The target was a DUF5348 domain-containing protein from Paenibacillaceae.

Target sequence: MKSPKTTKATFILKYDNGIDRWGYPLDNEDWSKDYFHCGDVFLLKIGEQMLKCHIEMDNDWYIISGNQRFRLHPREHYEIIIL

Starting antibody Fv, with heavy chain (HC) and light chain (LC) each numbered sequentially: VH: EVQLVQSGPELKKPGASVKVSCKASGYLFTDSLINWVRQAPGQGLEWMGWIKARTGETTYADDFKGRFVFSLDTSVSTAYLQISSLKAEDTAVYYCERRPGPGNWGQGTLVTVSS VL: DIQVTQSPSSLSASVGDRVTITCITSTDVDDYLNWYQQKPGKVPKLLISGADMLKPGVPSRFSGSGSGTDFTLTISSLQPEDVATYYCLQQDFSTSTFGQGTKVEIK

The two are predicted to dock like this:
Amino acid sequence: MKSPKTTKATFILKYDNGIDRWGYPLDNEDWSKDYFHCGDVFLLKIGEQMLKCHIEMDNDWYIISGNQRFRLHPREHYEIIIL
Amino acid sequence: EVQLVQSGPELKKPGASVKVSCKASGYLFTDSLINWVRQAPGQGLEWMGWIKARTGETTYADDFKGRFVFSLDTSVSTAYLQISSLKAEDTAVYYCERRPGPGNWGQGTLVTVSS
Amino acid sequence: DIQVTQSPSSLSASVGDRVTITCITSTDVDDYLNWYQQKPGKVPKLLISGADMLKPGVPSRFSGSGSGTDFTLTISSLQPEDVATYYCLQQDFSTSTFGQGTKVEIK
């Protein structure tokens, strides 16, 4: 018997203004259960490329990849893969 | 529920030191950043800086570099503000605020410095 | 540090009036500006983040606008419970600066 193949799903990273956190939906209607915390890691899709990054906060939420950091813009949506 | 409970009011003489505490509950303390904000009597809000509970990294506004020190005791989920060489102009209410969040503030600690 | 100038320093208006408070920054801060309300004897409350994002539970008569250096808080119809001092906070990068505050009273 062959093991079933698995593929990592793509999610939409969104800002929740009410709790001041970034998250993605787990199901159709309740994405509040999957909020990111500082130090969490995911892949960010930029065009055809996947960027491994972790999320952090000082005054603002930002991501770090290698030695570079980028602010997450609250009105933007981002495509991510959960590791 | 998220709560920040600050230590009680302090009356000090010039030249003394004070340590204000801010005890957090209702969330994972190391998953937060604590802002400190000052408000002198009848005056506006002044941002003093922050400390990251996860790393201990600090940033201070220019006017608060020197005599003002932020610190943590993660074992009791508490942030501290220490002010040394107190001056009369340090008389104010000192607030802690948690980030991330919708604006969780401590109740404030009045520090009065008078001869 | 970035300079933040808030105006007016105080105002007095009637219930139902439209109230406008402005905040001007010395450099372009994109949309990294918050508005706080502090009622007499109370701790500050965050109303708006990111220039125009109204926090849950904040009445819809409050709105924010602007980007870059010029920002506005508007109360479309002033209510008695809106008596407070309002502050903008520039929050760009790792540092922050409050405006001087605007005291709003009912005449």
């Amino acid at each position: 018997m062959k093991s079933p193949k698995t593929t990592k799903a793509t999610f939409i990273l969104k800002y929740d203004n009410g709790i001041d956190r970034w998250g993605y939906p787990l199901d159709n209607e309740d994405w509040s259960k999957d909020y990111f915390h500082c130090g969490d890691v995911f892949l960010l899709k930029i065009g055809e490329q996947m960027l491994k990054c972790h999320i952090e906060m000082d005054n603002d939420w930002y991501i770090i990849s290698g030695n570079q950091r980028f602010r997450l813009h609250p009105r933007e949506h981002y495509e991510i893969i959960i590791l | 529920e998220v709560q920040l409970v600050q230590s009680g009011p302090e009356l000090k003489k010039p030249g003394a030191s004070v340590k204000v505490s801010c005890k957090a509950s209702g969330y994972l303390f190391t998953d937060s950043l604590i802002n400190w904000v000052r408000q002198a009597p009848g005056q506006g809000l002044e941002w003093m800086g922050w400390i990251k509970a996860r790393t201990g990294e600090t940033t201070y506004a220019d006017d608060f570099k020197g005599r003002f020190v932020f610190s943590l005791d993660t074992s009791v989920s508490t942030a501290y503000l220490q002010i040394s060489s107190l001056k009369a102009e340090d008389t104010a209410v000192y607030y802690c605020e948690r980030r991330p969040g919708p604006g969780n503030w401590g109740q404030g600690t009045l520090v009065t410095v008078s001869s | 540090d970035i300079q933040v100038t808030q105006s007016p320093s105080s105002l007095s208006a009637s219930v139902g009036d439209r109230v406008t408070i402005t905040c001007i920054t010395s450099t372009d801060v994109d949309d990294y500006l918050n508005w706080y309300q502090q009622k007499p004897g109370k701790v500050p409350k965050l109303l708006i983040s990111g220039a125009d994002m109204l926090k849950p539970g904040v009445p819809s008569r409050f709105s924010g606008s602007g980007s870059g250096t010029d920002f506005t808080l508007t109360i479309s119809s002033l209510q008695p419970e809106d008596v407070a001092t309002y502050y903008c906070l520039q929050q760009d990068f790792s540092t922050s600066t409050f405006g001087q505050g605007t005291k709003v009273e009912i005449k």

All structures and outcomes described here are computed predictions, untested by experiment.

The first mutant, with alanine in place of HC Leu33 and asparagine in place of HC Gly101, was seemingly a weaker binder when modelled with the target. In the starting design, Leu33 in CDR-H1 lay against target Asp58, and the backbone of Gly101 in CDR-H3 hydrogen-bonded to target Asp20. The mutant could not be placed reliably, so there were no new contacts to inspect. Alanine may have left a gap, or the loop may have needed glycine's conformational freedom, but the paired changes could not be told apart. The starting design remained the incumbent.

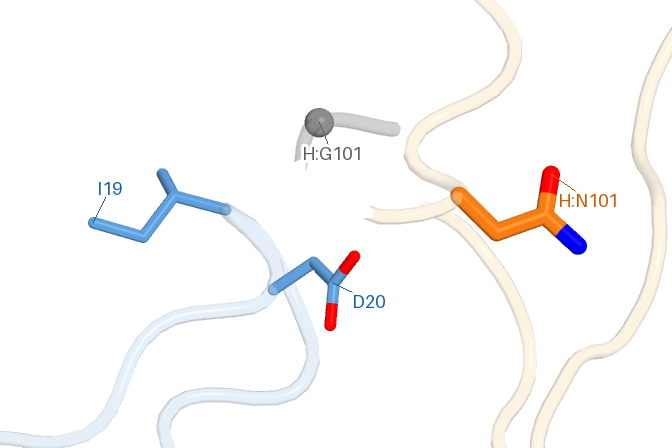
Asparagine in place of HC Gly101, laid onto the earlier design's pose near target Ile19 and Asp20, with the old side chain gray, the new one orange and target residues blue. Here and below, any dashes link polar atoms that lie close in one sampled model; some don't hold up in repeat predictions, and the text doesn't count them.

Computationally, the mutant carrying tyrosine in place of HC Arg99 and isoleucine in place of HC Pro100 bound less favorably than the incumbent. Both positions lay in CDR-H3. Arg99 had formed a salt bridge with target Asp20, rested on Met57 and hydrogen-bonded to the Asn59 backbone, while Pro100 nestled among target Asp20, Arg21, Met57 and Trp61. Again no trustworthy pose emerged. The changes removed both a complementary charge and a ring that restrains the backbone, and either loss could have been responsible. Neither change was kept.

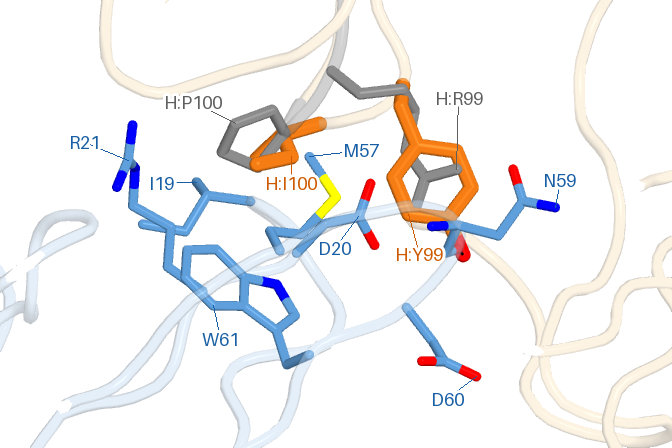
Tyrosine in place of HC Arg99 and isoleucine in place of HC Pro100, with target residues including Asp20, Arg21, Met57, Asn59 and Trp61.

For threonine in place of HC Leu33, the takeaway was that predicted binding improved. Leucine had only leaned on target Asp58, whereas threonine kept that contact and added hydrogen bonds to the backbone of target Met57 and Asp58. A small hydroxyl-bearing side chain plausibly suited this exposed stretch of main chain. Elsewhere, HC Trp50 and HC Arg99 made new contacts with target Asn59 and LC Phe93 met target Asp60, although Arg99 lost its salt bridge to target Asp20. The benefit may therefore have come partly from the surrounding interface resettling. This mutant became the incumbent.

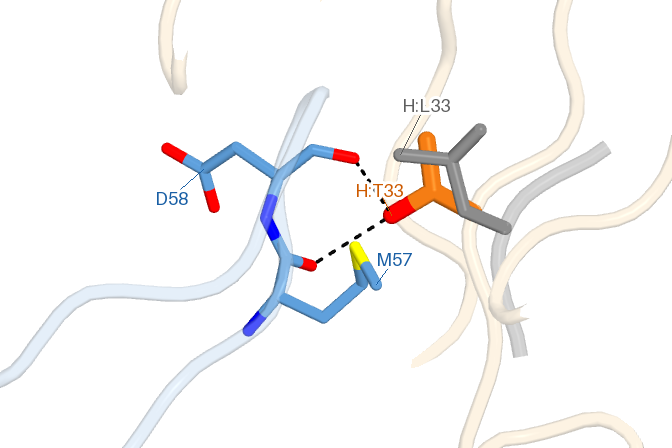
Threonine in place of HC Leu33, with target Met57 and Asp58.

Modelled in complex, the mutant with threonine in place of both HC Lys52 and LC Tyr32 appeared to be a stronger binder. In the incumbent, Lys52 in CDR-H2 had formed salt bridges with target Glu56 and Asp58. Threonine exchanged these for a hydrogen bond to Asp58, HC Trp50 switched from packing to hydrogen bonding with the same aspartate, and HC Thr33 moved from it to target Asn59. In CDR-L1, Thr32 lay against target Arg71 as the tyrosine had. Exposed salt bridges from a flexible lysine can be worth less than they look, which might explain the result, but neither change was tested alone. Both were carried forward.

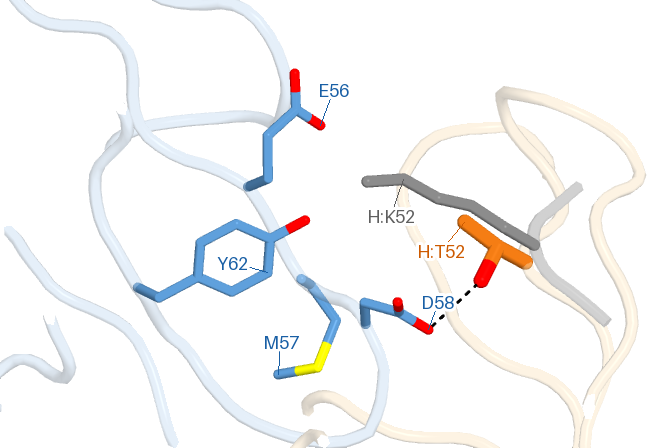
Threonine in place of HC Lys52, with target Glu56, Met57, Asp58 and Tyr62.

The binder carrying valine in place of HC Ala53 was computed to bind comparably to the incumbent. Neither side chain at this CDR-H2 position made a persistent contact with the target. Nearby, HC Thr52 settled against target Asp58, while HC Trp50 lost its hydrogen bond to that residue and HC Thr33 let go of target Asn59. The extra bulk apparently had nothing to engage, and alanine stayed.

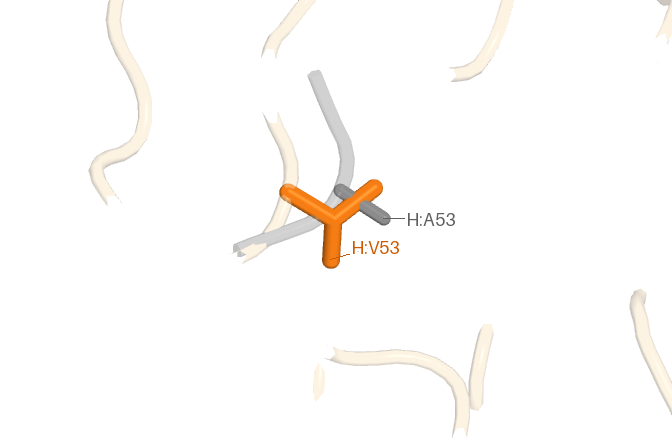
Valine in place of HC Ala53, with no target residue near enough to draw.

With leucine back in place of HC Thr33, predicted binding held steady. Leucine gave up the hydrogen bond to the target Asn59 backbone but spread across Met57, Asp58 and Asn59. HC Trp50 reverted to packing against target Asp58, HC Arg99 and LC Asp92 gained contacts with target Asn59 and Asp60 respectively, and HC Arg54 lost hold of target Cys38. Threonine's earlier advantage thus seemed to depend on context: with HC Thr52 and LC Thr32 present, broader packing may have made up for the missing hydroxyl. The incumbent kept Thr33.

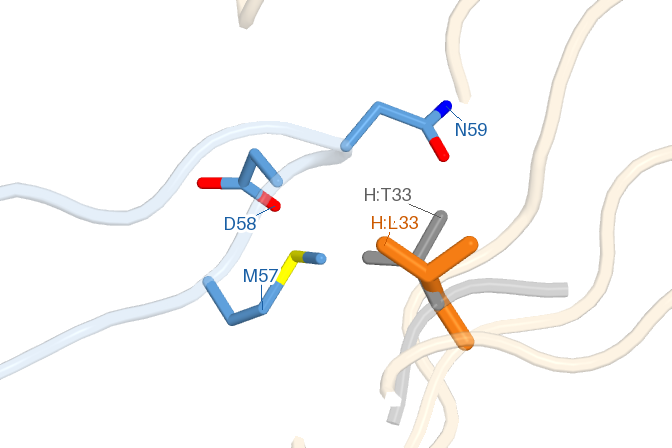
Leucine in place of HC Thr33, with target Met57, Asp58 and Asn59.

The mutant with glutamine in place of HC Arg98 looked like a stronger binder in the modelled complex. Arg98, at the base of CDR-H3, had held its positive charge close to target Arg21. Glutamine made no lasting contact with the target, and the only new contact was between HC Leu28 and target His37. The likeliest explanation was relief of repulsion, since glutamine remains long and polar but carries no charge. A residue can help simply by ceasing to interfere. This mutant took over as the incumbent.

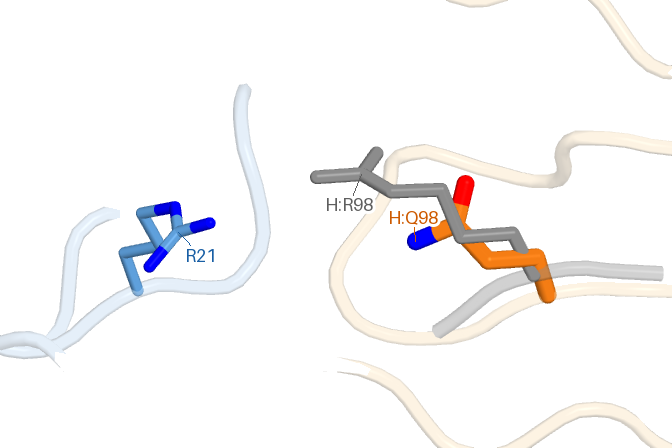
Glutamine in place of HC Arg98, with target Arg21.

Computationally, the binder with threonine in place of LC Leu54 and arginine in place of LC Gln91 bound about as well as the incumbent. Position 54 in CDR-L2 hydrogen-bonded to target Asn17 through its backbone, and threonine preserved that bond. In CDR-L3, Gln91 had both touched and hydrogen-bonded to target Asn59. Arginine did the same and also reached the Asn59 backbone, to no evident advantage. Neither change was adopted.

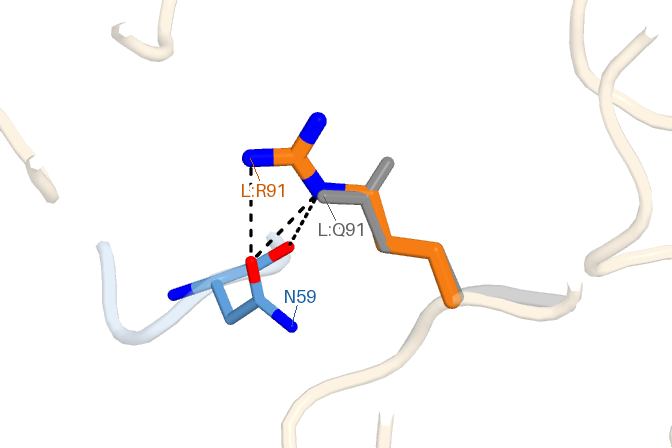
Arginine in place of LC Gln91, with target Asn59.

For arginine in place of LC Met53, the upshot was that predicted binding deteriorated sharply. This CDR-L2 methionine had lain across target Tyr15, Asn17 and Pro74, whereas arginine found no stable partner. The pose shifted, LC Ser49 and LC Lys55 lost contacts with target Asn17, and the LC Asp92 backbone lost its hydrogen bond to target Asn59. Tyrosine and proline rings offer a largely nonpolar surface, which presumably suited methionine far better than a charged group that is costly to strip of water. Methionine was retained.

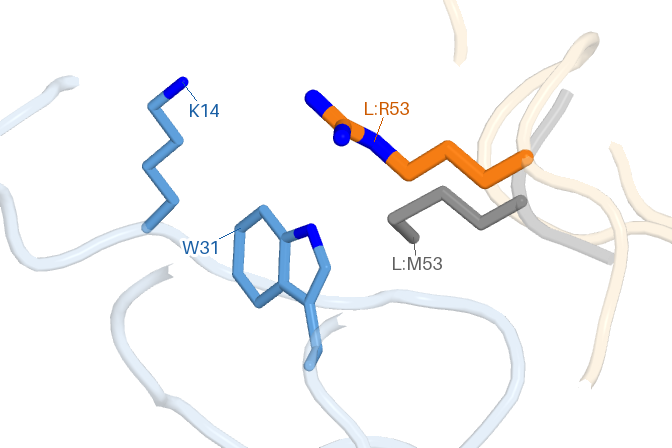
Arginine in place of LC Met53, with the earlier binder laid onto the new pose and target Lys14 and Trp31 drawn.

The mutant with only arginine in place of LC Gln91 was seemingly no different as a binder when modelled. Arginine again kept glutamine's contacts with target Asn59 and added a hydrogen bond to its backbone, while LC Met53 slipped off target Asn17. The added bond may have been offset by the cost of confining a longer, charged side chain. The incumbent stood.

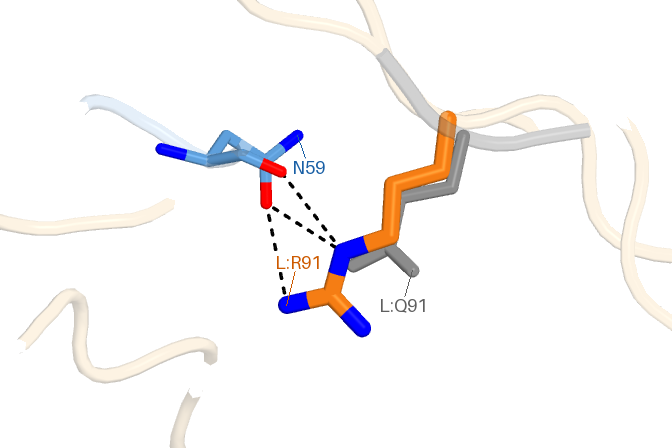
Arginine in place of LC Gln91 as a single change, with target Asn59.

The binder carrying leucine in place of HC Asp31 was predicted to bind far less favorably than the incumbent. Asp31 in CDR-H1 had fitted against target Arg21, His37 and Cys38, forming a salt bridge with the arginine and hydrogen bonds to the histidine and the cysteine backbone. Leucine merely touched His37, and HC Arg54 also stopped packing against target Glu56. Because leucine branches much as aspartate does but has neither charge nor side-chain acceptors, the loss pointed to the carboxylate itself. The change was discarded.

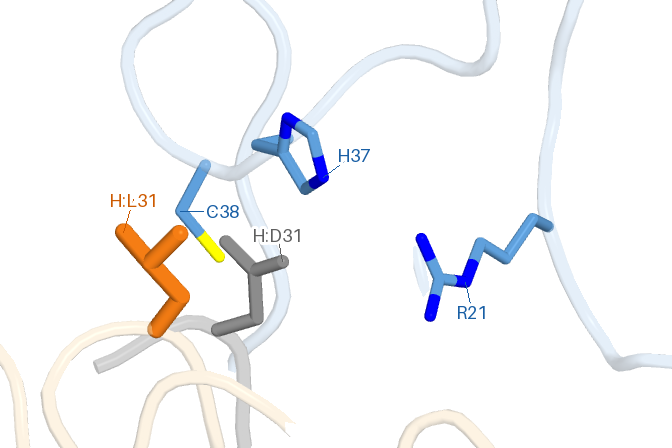
Leucine in place of HC Asp31, with target Arg21, His37 and Cys38.

With arginine in place of HC Gly103 and lysine in place of LC Met53, predicted binding fell steeply. Gly103 in CDR-H3 had no regular target contact, while Met53 had covered target Tyr15, Asn17 and Pro74. The mutant gave no dependable pose, so its contacts could not explain the result. Lysine may have been as unwelcome on that patch as arginine, although a large residue at HC position 103 could also have disturbed the loop. Both changes were dropped.

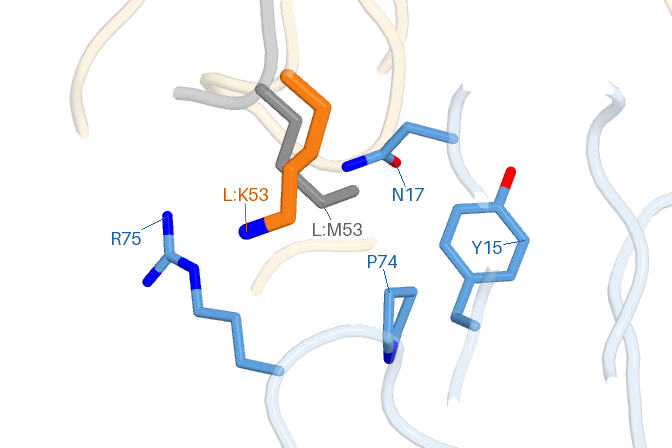
Lysine in place of LC Met53, with target Tyr15, Asn17, Pro74 and Arg75.

Modelled with the target, the mutant with only threonine in place of LC Leu54 seemed neither stronger nor weaker. The backbone hydrogen bond to target Asn17 survived, consistent with a position that worked through its main chain. Neighbouring LC Met53 lost its contact with Asn17, again at no apparent cost. Leucine stayed in the incumbent.

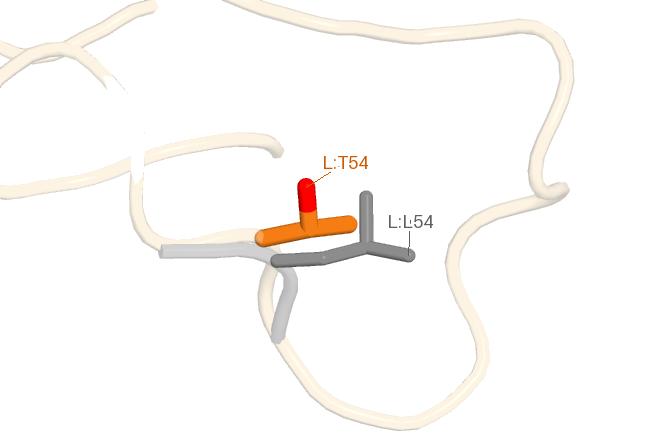
Threonine in place of LC Leu54, with no target residue near enough to draw.

Computationally, the binder with phenylalanine in place of HC Asp31 compared unfavorably with the incumbent. The ring rested on target His37 and Cys38, but the salt bridge to target Arg21 and the aspartate's hydrogen bonds were gone. HC Tyr27 replaced HC Leu28 against His37 and hydrogen-bonded to it, HC Thr33 reached the target Met57 backbone, and HC Arg54 lost its packing with target Glu56. The new contacts may explain why the setback was smaller than with leucine, but neither hydrophobic residue could stand in for aspartate, which was kept.

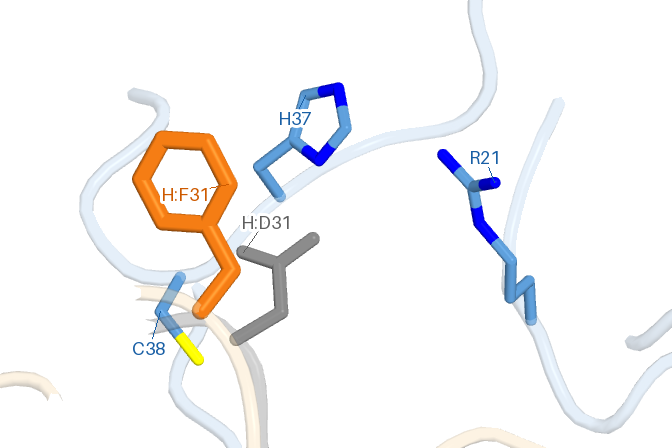
Phenylalanine in place of HC Asp31, with target Arg21, His37 and Cys38.

For lysine in place of LC Met53 on its own, the takeaway was that predicted binding deteriorated badly. Lysine still touched target Asn17 but no longer lay on Tyr15 or Pro74. Farther away, HC Leu28 and HC Arg54 lost their packing with target His37 and Glu56 respectively. Lysine was therefore enough to cause a large loss without any change at HC Gly103. Since other mutants had shed the methionine's Asn17 contact harmlessly, covering Tyr15 and Pro74 was probably its important role. The incumbent was unchanged.

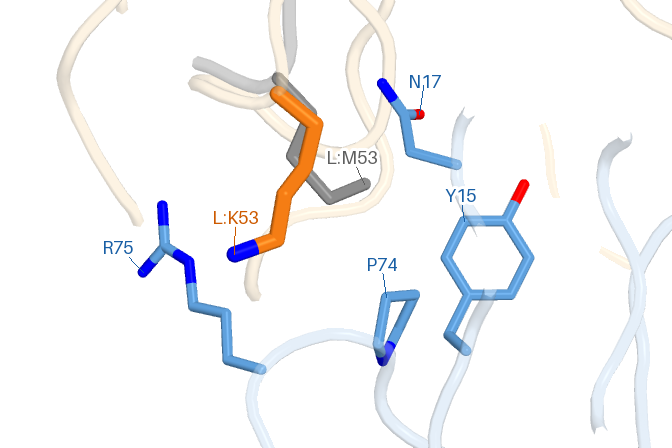
Lysine in place of LC Met53 as a single change, with target Tyr15, Asn17, Pro74 and Arg75.

The best design overall carried threonine in place of each of HC Leu33, HC Lys52 and LC Tyr32, and glutamine in place of HC Arg98. It was predicted to bind far better than the starting design, with moderate confidence in the modelled interface.

Final sequence: VH: EVQLVQSGPELKKPGASVKVSCKASGYLFTDSTINWVRQAPGQGLEWMGWITARTGETTYADDFKGRFVFSLDTSVSTAYLQISSLKAEDTAVYYCEQRPGPGNWGQGTLVTVSS VL: DIQVTQSPSSLSASVGDRVTITCITSTDVDDTLNWYQQKPGKVPKLLISGADMLKPGVPSRFSGSGSGTDFTLTISSLQPEDVATYYCLQQDFSTSTFGQGTKVEIK

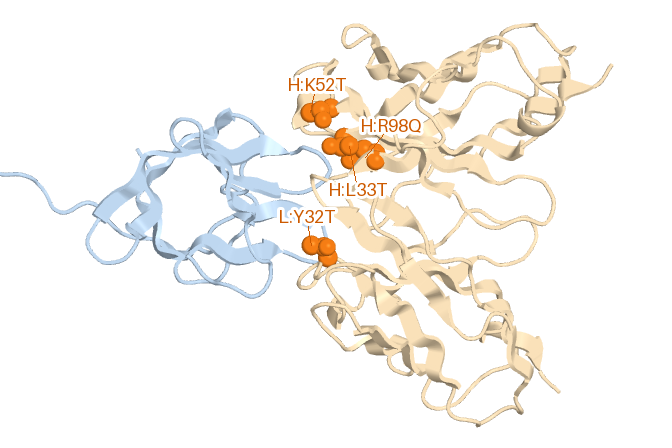
The whole final complex, with the target pale blue, the binder pale orange and side chains that differ from the start as orange spheres.

Taken together, the predictions most clearly favored aspartate at HC position 31, facing target Arg21, His37 and Cys38, and the uncharged methionine at LC position 53, covering target Tyr15 and Pro74. They preferred neutral glutamine at HC position 98, near target Arg21. Along target Met57 to Asn59 they favored small hydrogen-bonding side chains, with two qualifications: HC Thr52 helped as part of a pair with LC Thr32, and leucine matched threonine at HC position 33 once that pair was present. They also supported keeping HC Arg99, Pro100 and Gly101 against target Asp20 and its surroundings, though these were altered only in double mutants.

Valine at HC position 53, threonine at LC position 54 and arginine at LC position 91 brought no predicted gain. What the predictions argued against was a hydrophobic replacement for HC Asp31, a positive charge at LC position 53, and an arginine held close to the target's own Arg21.